Mutations in a nanobody designed against Cmr5

The starting design was a nanobody (VHH) that sat with all three CDR loops against a largely helical face of Cmr5, a CRISPR type III-B/RAMP module-associated protein from Aquificaceae.

Target sequence: MRMKEQIRAGKAYSFVEEVKNTKDSIEGKYKSLAKRLPQMITQNGLLSTLSFLKSKGKGEHELLLKHICEYLAEELSLEKKDCKYLIKELLNMNLERYMFISQEAIYFAIWLKRIAEGELEDDTP

Starting nanobody: QVQLVESGGGLVQAGASLRLSCAASGSLSGILILAMGWYRQAPGKQRELVAAILIWDDSINYADSVKGRFTISRDRAKNMVYLQMNSLKPEDTAVYYCNFVFAFGFLLGDSWGQGTQVTVSS

A model of the two together, with the target as the first chain:
């Protein structure tokens, strides 16, 4: 039987392994974003954070956005795992569900930060 | 607070066109608009979606009953949303409401206009 924290950690590890295996040299930039992600969500809210990542649109921002959307879509048991359908689901939530999924996003972001700090290399100066 | 004002309703004959407008006013500081749309409610019926724009990717969703006849659009700079209604039918008779969905910090909310009457006679 797996605890909720073990599930969060396992998914974060899987996403970080994907970053390590990416042929683009975005590993350090992704690490820097992941370190800021929990604070971005707690200060600006979930939807504002997702919209910011979307607006940057490329490289590490796009990959981080993909990972967050995939995780949350799985938590909501959505049939389609991409960000468009997640956004539609979020917009149709009542406040209680939105606050719940926002808290889930923060817990995941904390694990993603921890795993990225331990597994990814910094940018070389 | 976001306040919405609809305009452009009226009484027209079947087959005519109307263009509805909705303007957002008030302070938008700290507000992220996420969706804009039009709903309608005929007497004795539930309010139903007519058309909506998802700001995420500007994708548009229409009710089946209005596809090909109605077009939703927006003005990004003025925070306005429009509904061009062509080939109007008596069954399009309803009060039309605009709706914006937005985020402000941790809050998710929406605002509704007061509605504008559209009446289509035979």
């Amino acid at each position: 039987m797996r605890m909720k924290e073990q599930i969060r950690a396992g998914k974060a590890y899987s996403f970080v392994e994907e970053v390590k295996n990416t042929k683009d040299s975005i590993e350090g930039k992704y690490k820097s974003l992941a370190k800021r992600l929990p604070q971005m969500i707690t200060q600006n809210g979930l939807l504002s954070t997702l919209s910011f990542l979307k607006s940057k649109g490329k490289g590490e921002h796009e990959l981080l956005l993909k990972h967050i959307c995939e995780y949350l879509a799985e938590e909501l048991s959505l049939e389609k795992k991409d960000c468009k359908y997640l956004i539609k689901e979020l917009l149709n939530m009542n406040l209680e569900r939105y606050m719940f999924i926002s808290q889930e996003a923060i817990y995941f972001a904390i694990w993603l930060k921890r795993i990225a700090e331990g597994e990814l290399e910094d940018d070389t100066p | 607070q976001v306040q919405l004002v609809e305009s452009g309703g009226g009484l027209v004959q079947a087959g005519a066109s109307l263009r509805l407008s909705c303007a957002a006013s008030g302070s938008l500081s700290g507000i992220l608009i996420l969706a804009m749309g039009w709903y309608r409610q005929a007497p004795g019926k539930q309010r139903e979606l007519v058309a909506a724009i998802l700001i995420w990717d500007d994708s548009i969703n229409y009710a089946d009953s209005v596809k090909g006849r109605f077009t939703i659009s927006r003005d990004r700079a003025k925070n306005m949303v429009y509904l061009q209604m062509n080939s109007l039918k008596p069954e399009d008779t309803a009060v039309y409401y605009c709706n914006f969905v937005f985020a402000f910090g941790f809050l998710l909310g929406d605002s509704w206009g007061q509605g504008t009457q559209v009446t289509v006679s035979s």

Residues are numbered sequentially along each chain, without an antibody numbering scheme. From CDR1, L32 rested on target S48, and L34 on target L47 and L91. In CDR2, L54 lay against target I87 and K88, W56 nestled among target L50, K54, L65, C83 and I87, and D57 formed a salt bridge with target K84. CDR3 placed F106 against target T42 and G45, and L108 against target L91 and Y98.

Every structure and outcome described here was predicted by computation, and none was measured. Each mutant was made from the best design at that point, called the parent, and compared with it.

1. The double mutation L32->Q/L54->Y was expected to hurt binding badly. In the parent, these leucines covered target S48 and target I87 and K88, respectively, but the mutant could not be placed on Cmr5 with confidence. Glutamine brought a polar amide into CDR1, while tyrosine brought a larger, hydroxyl-bearing ring into CDR2. Either could have disturbed the packing, and their effects could not be separated.

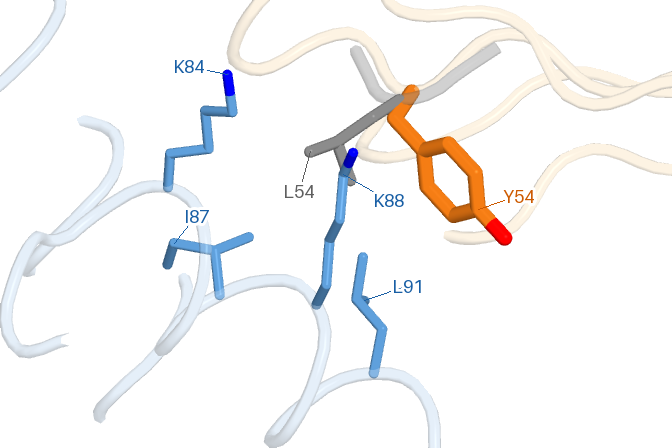
The nanobody's L54->Y is shown with the old side chain in gray, the new one in orange, and target K84, I87, K88 and L91 in blue. In every panel, a dashed line is a polar contact in that particular model; some don't hold up in repeat predictions, and the text doesn't count them.

2. L32->V was expected to make little difference, and the parent was retained. Valine lay against target S48 just as leucine had. Since it is a carbon shorter but still aliphatic, this contact apparently did not need the full reach of leucine.

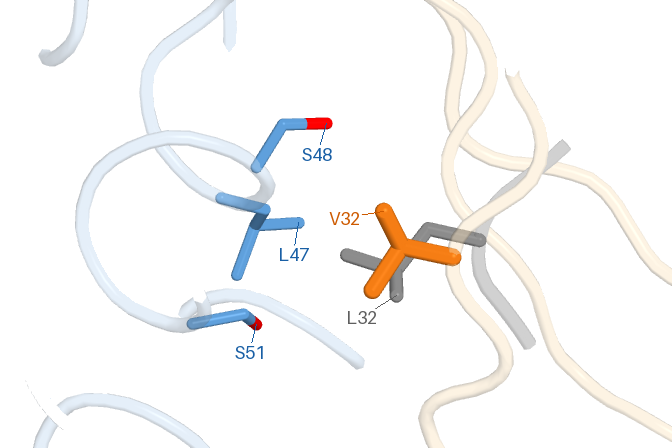
L32->V in the nanobody is shown beside target L47, S48 and S51.

3. Together, S59->T/A103->N were expected to hurt a great deal. Nanobody S59 had only grazed target K84, and A103 had only grazed target L47, yet no reliable binding mode emerged for the mutant. Threonine added a methyl branch near the backbone, and asparagine put a larger, polar group where alanine had faced a leucine. Both were plausible liabilities, though neither could be singled out here.

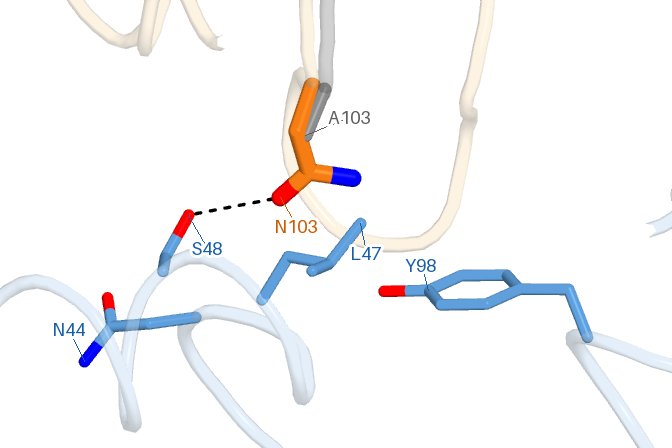
The nanobody's A103->N appears with target N44, L47, S48 and Y98.

4. L32->A/W56->Y was expected to hurt severely. The mutant's position on the target became uncertain, so only the old contacts offered a clue. Alanine removed most of the side chain that had met target S48, and tyrosine offered a smaller ring to the mostly hydrophobic patch around target L50, L65, C83 and I87. A loss of nonpolar surface at one or both sites was a reasonable explanation.

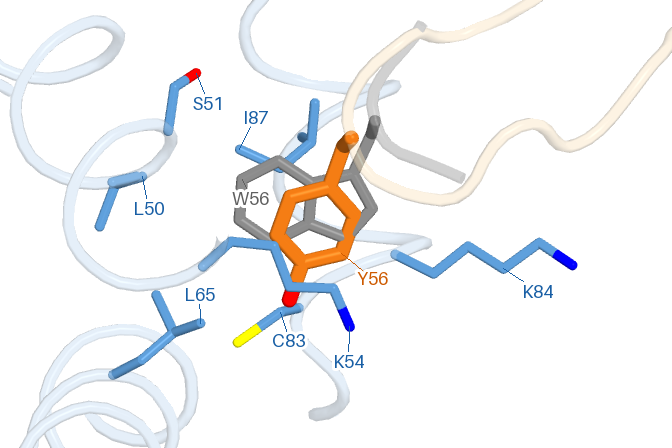
W56->Y in the nanobody is drawn among target L50, S51, K54, L65, C83, K84 and I87.

5. On its own, S59->T was expected to hurt. The serine had made only glancing contact with target K84, but the threonine mutant had no dependable placement. Because the hydroxyl was preserved, the added methyl branch was the likely problem, perhaps through the shape of CDR2. The larger penalty in mutant 3 suggested that A103->N had done further harm there.

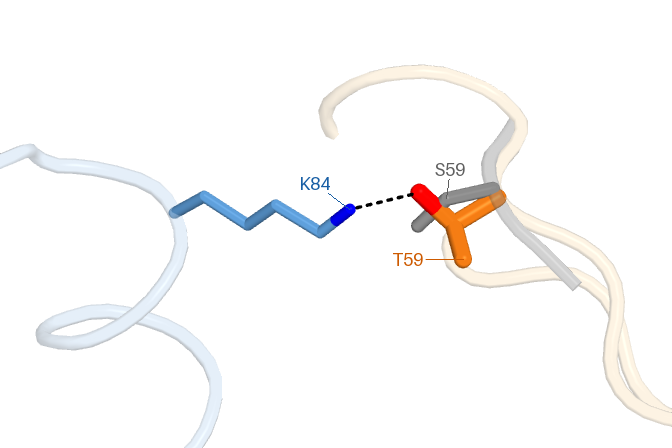
The nanobody's S59->T is shown next to target K84.

6. The pair L54->K/F106->H was expected to hurt binding. The parent had set L54 against target I87 and K88, and F106 against target T42 and G45; the mutant gave no trustworthy arrangement. Lysine may have been repelled by target K88, and histidine was smaller and more polar than the ring it replaced. The cost could have come from either.

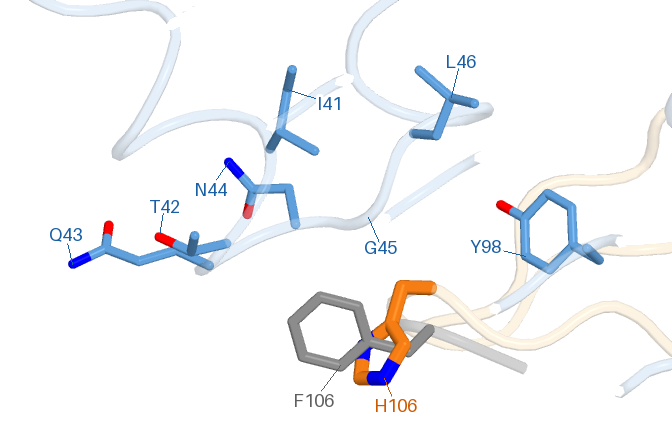
F106->H in the nanobody is overlaid on the parent's pose, near target residues including T42, G45 and Y98.

7. With L34->V/G105->D, the change was expected to hurt considerably. Nanobody L34 had bridged target L47 and L91, while G105 had skimmed target N44 and G45. Valine might have fallen short of the two leucines, and aspartate introduced bulk and charge where there had been no side chain. With no well-defined complex for the mutant, both ideas remained conjecture.

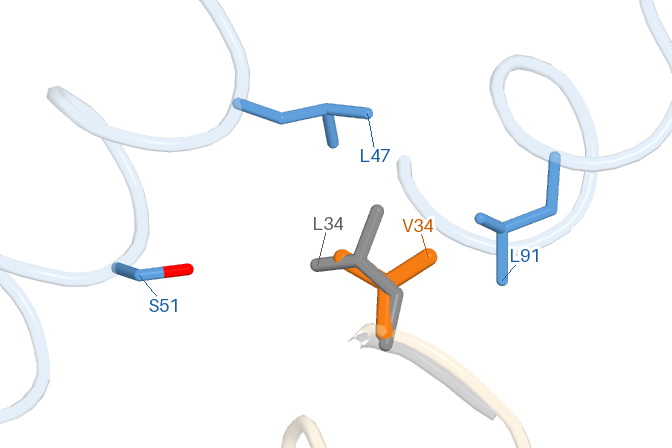
The nanobody's L34->V is seen against target L47, S51 and L91.

8. F106->I was expected to help, and this mutant became the parent. Isoleucine kept the contact with target G45 but exchanged target T42 for M99, and the neighbouring nanobody L107 gained a contact with target L95. This stretch of CDR3 thus engaged more of the target's nonpolar side chains. A compact aliphatic group probably let the loop settle there more easily than a rigid ring had.

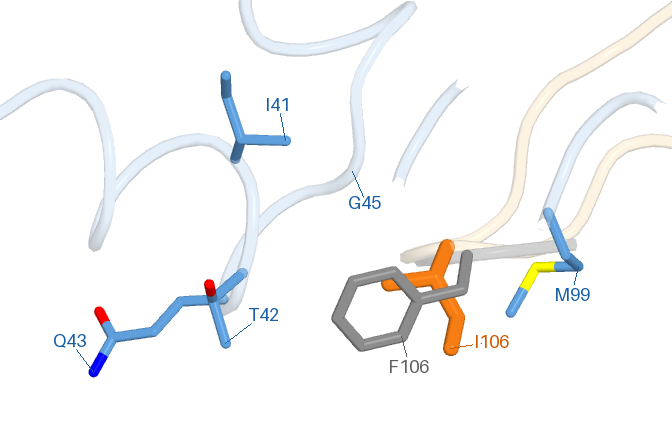
F106->I in the nanobody is shown with target I41, T42, Q43, G45 and M99.

9. Made in the new parent, V101->M/G105->K was expected to hurt greatly. Nanobody V101 had brushed target L91, and G105 had lain lightly against target N44, G45 and S48. Both replacements were longer, and the mutant found no convincing seat. Crowding was a possible cause, as was the loss of glycine's backbone freedom, but the pair did not reveal which site mattered more.

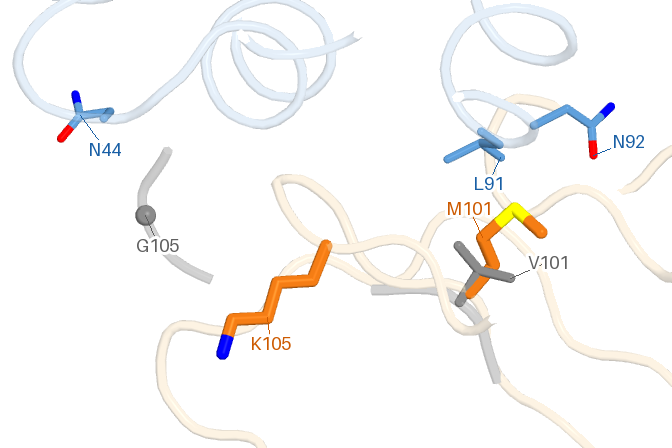
The nanobody's V101->M/G105->K is superimposed on the parent's pose beside target N44, L91 and N92.

10. The single mutation L32->Y was expected to hurt badly. Leucine had rested on target S48, whereas with tyrosine the nanobody's placement was unresolved. Given that valine had been tolerated, the site seemed to suit a modest aliphatic group and to accommodate a long, polar-tipped ring poorly.

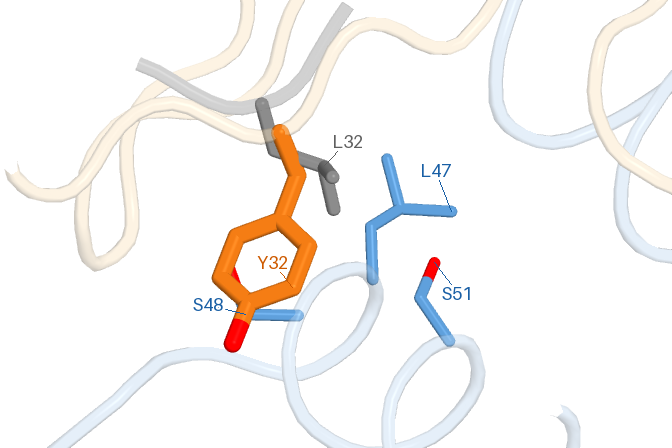
L32->Y in the nanobody is drawn with target L47, S48 and S51.

11. L108->K was expected to help substantially and was carried forward alongside I106. The leucine had contacted target L47, L91 and Y98. Lysine still lay against L47 and Y98, added target M93, and hydrogen-bonded to the target backbone at L91 and M93. Elsewhere, nanobody A103 closed onto target L47 and nanobody L107 reached target M99. Lysine's methylene chain presumably stood in for leucine, while its amino group could satisfy carbonyl oxygens exposed where the target helix gave way to a loop.

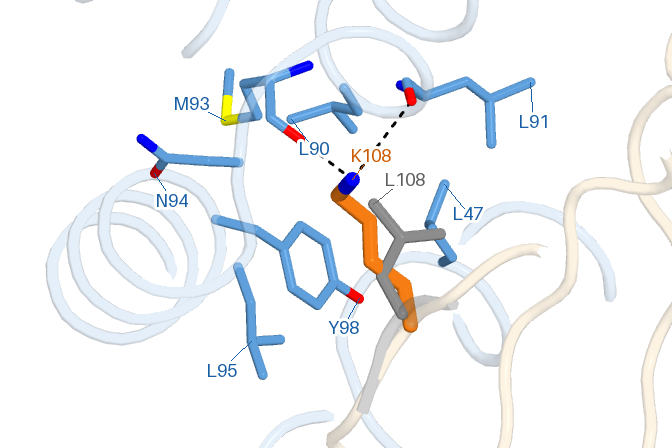
The nanobody's L108->K is shown among target L47, L90, L91, M93, N94, L95 and Y98.

12. In this parent, L34->F was expected to hurt severely. Leucine had fitted against target L47 and L91, but the phenylalanine mutant could not be reliably positioned. As both side chains are hydrophobic, shape was the likelier issue: a broad, rigid ring may not have fitted against these two target leucines.

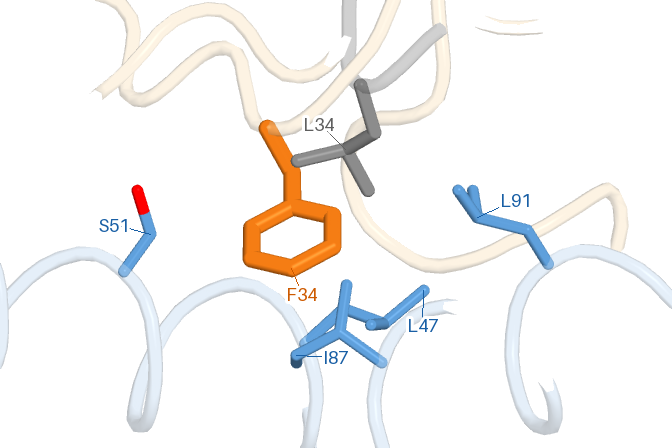
L34->F in the nanobody appears beside target L47, S51, I87 and L91.

13. L107->N was expected to hurt a great deal. Leucine had covered target L95 and M99, whereas asparagine made no persistent contact with Cmr5. Nanobody L32 also lost its hold on target S48, so the effect extended into CDR1. An amide is a poor partner for leucine and methionine, and losing this hydrophobic anchor probably altered how the nanobody sat.

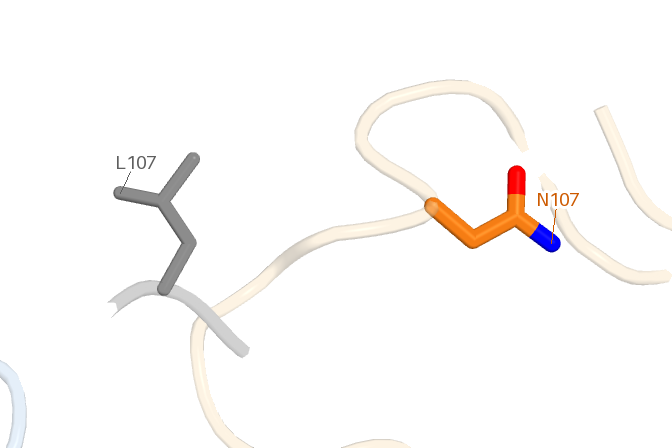
The nanobody's L107->N is shown with the parent laid onto the mutant's pose and no target residue near enough to draw.

14. By itself, G105->F was expected to hurt markedly. Glycine had just touched target N44, G45 and S48, and the mutant yielded no credible complex. Aspartate and lysine had been tried here only alongside other mutations, so this was the first result attributable to the position alone. All three were consistent with a loop that needed glycine's small size or its backbone flexibility.

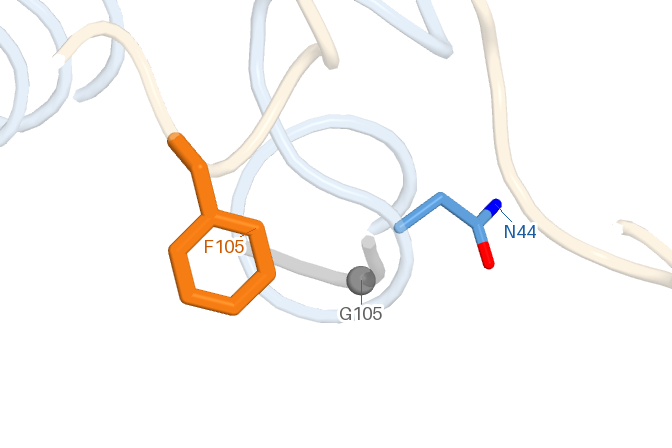
G105->F in the nanobody is overlaid on the parent's pose next to target N44.

15. The mutation L32->N was expected to hurt badly. The parent's leucine met target S48, but where the mutant would sit was unclear. Asparagine is roughly leucine's shape and could in principle hydrogen-bond to serine, yet it was no substitute. Taken with valine and tyrosine, this suggested that the position needed nonpolar character as well as moderate size.

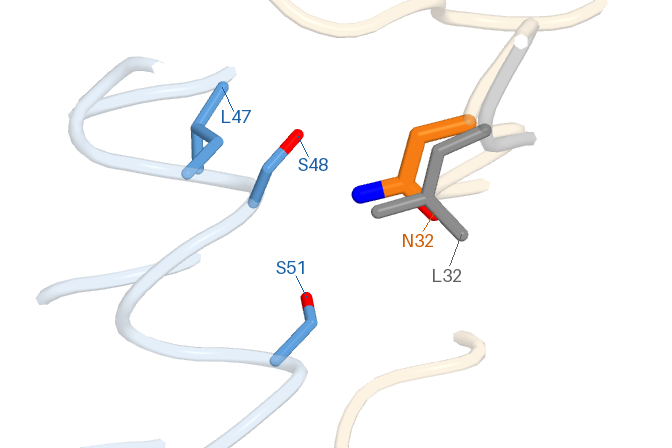
The nanobody's L32->N is placed on the parent's pose with target L47, S48 and S51.

16. S59->V was expected to hurt greatly. Valine grazed target K84 much as serine had, so the contacts did not explain the result. Threonine and valine both branch at the beta carbon and both were unfavorable, which hinted that this part of CDR2 disliked branching near its backbone.

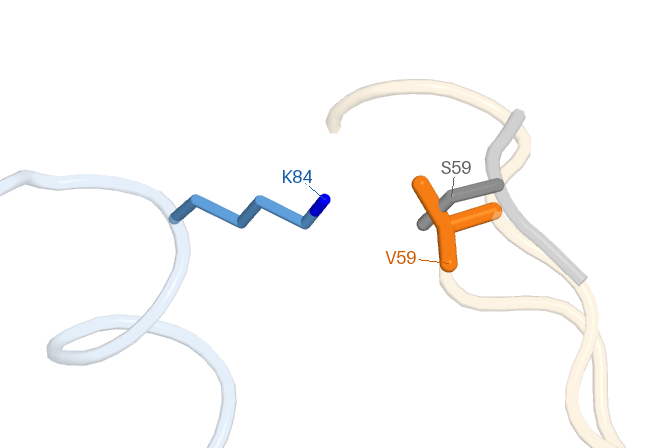
S59->V in the nanobody is drawn beside target K84.

17. L54->F was expected neither to help nor to hurt appreciably, and it was not kept. In this parent, leucine leaned only on target K88. Phenylalanine spread across target K84, I87, K88 and L91, and nanobody W56 picked up target K84 as well. There was evidently room for a ring, but the wider contact brought no predicted advantage, perhaps because accommodating it carried an offsetting cost.

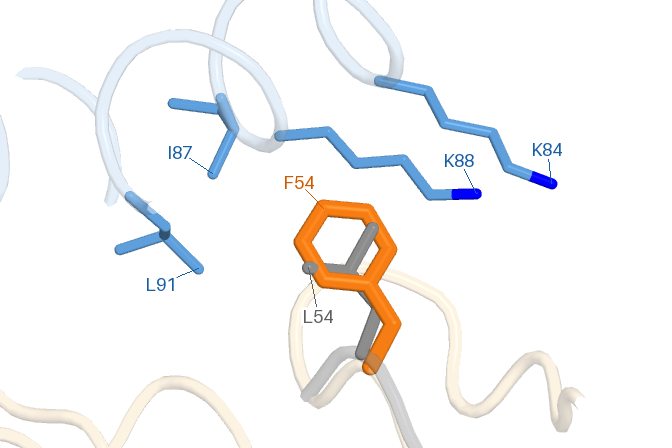
The nanobody's L54->F is shown against target K84, I87, K88 and L91.

18. The combination L34->M/A35->L was expected to help, and both mutations were kept. Methionine retained target L91 and traded target L47 for I87, while L35 merely skimmed target L91, as alanine had. In CDR2, W56 gained packing against target K84, and S59 formed a hydrogen bond to it. Flexible, unbranched methionine may have adapted to a space that phenylalanine could not, or L35 may have adjusted the neighbouring loops. Neither was tested alone, so the benefit belonged to the pair.

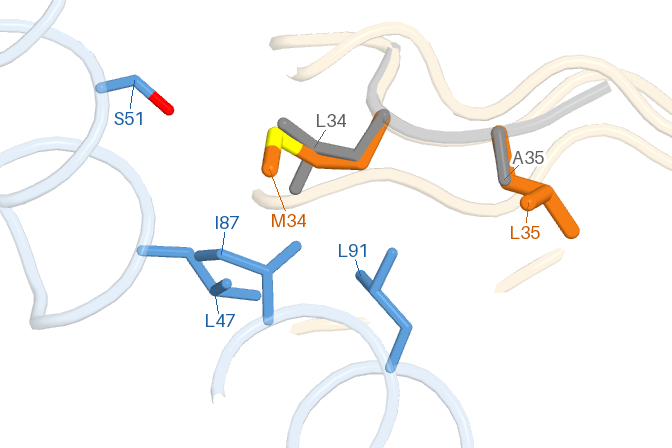
L34->M/A35->L in the nanobody is shown with target L47, S51, I87 and L91.

The best design overall was mutant 18, which carried L34->M/A35->L/F106->I/L108->K and was predicted to bind far better than the starting nanobody.

Final nanobody: QVQLVESGGGLVQAGASLRLSCAASGSLSGILIMLMGWYRQAPGKQRELVAAILIWDDSINYADSVKGRFTISRDRAKNMVYLQMNSLKPEDTAVYYCNFVFAFGILKGDSWGQGTQVTVSS

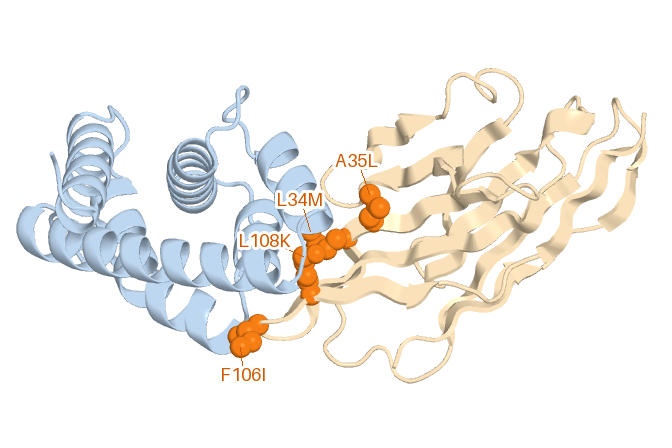
The whole final complex is shown with Cmr5 in pale blue, the nanobody in pale orange, and the side chains that differ from the start as orange spheres.

Taken together, the predictions favored a mostly hydrophobic binding surface with a few well-placed polar groups. In CDR3, they favored isoleucine at 106 and leucine at 107 to cover target G45, L95 and M99, with V101 and A103 resting on target L91 and L47. The largest gain came from lysine at 108, which combined nonpolar packing with hydrogen bonds to the target backbone at L91 and M93.

In CDR2, the favored design kept W56 in the patch around target L50, L65, C83 and I87, and held target K84 through a salt bridge from D57 and a hydrogen bond from S59, although W56 was never mutated alone and D57 was never varied. Leucine and phenylalanine served about equally at nanobody position 54. In CDR1, the predictions favored leucine or valine at 32, against target S48, and methionine at 34, against target I87 and L91, paired with leucine at 35.

The nanobody changes they disfavored most clearly were aromatic rings at 32, 34 and 105, asparagine in place of leucine at 32 or 107, and beta-branched side chains at 59. Positions 59 and 105 seemed best left as serine and glycine, even in designs where they scarcely touched the target.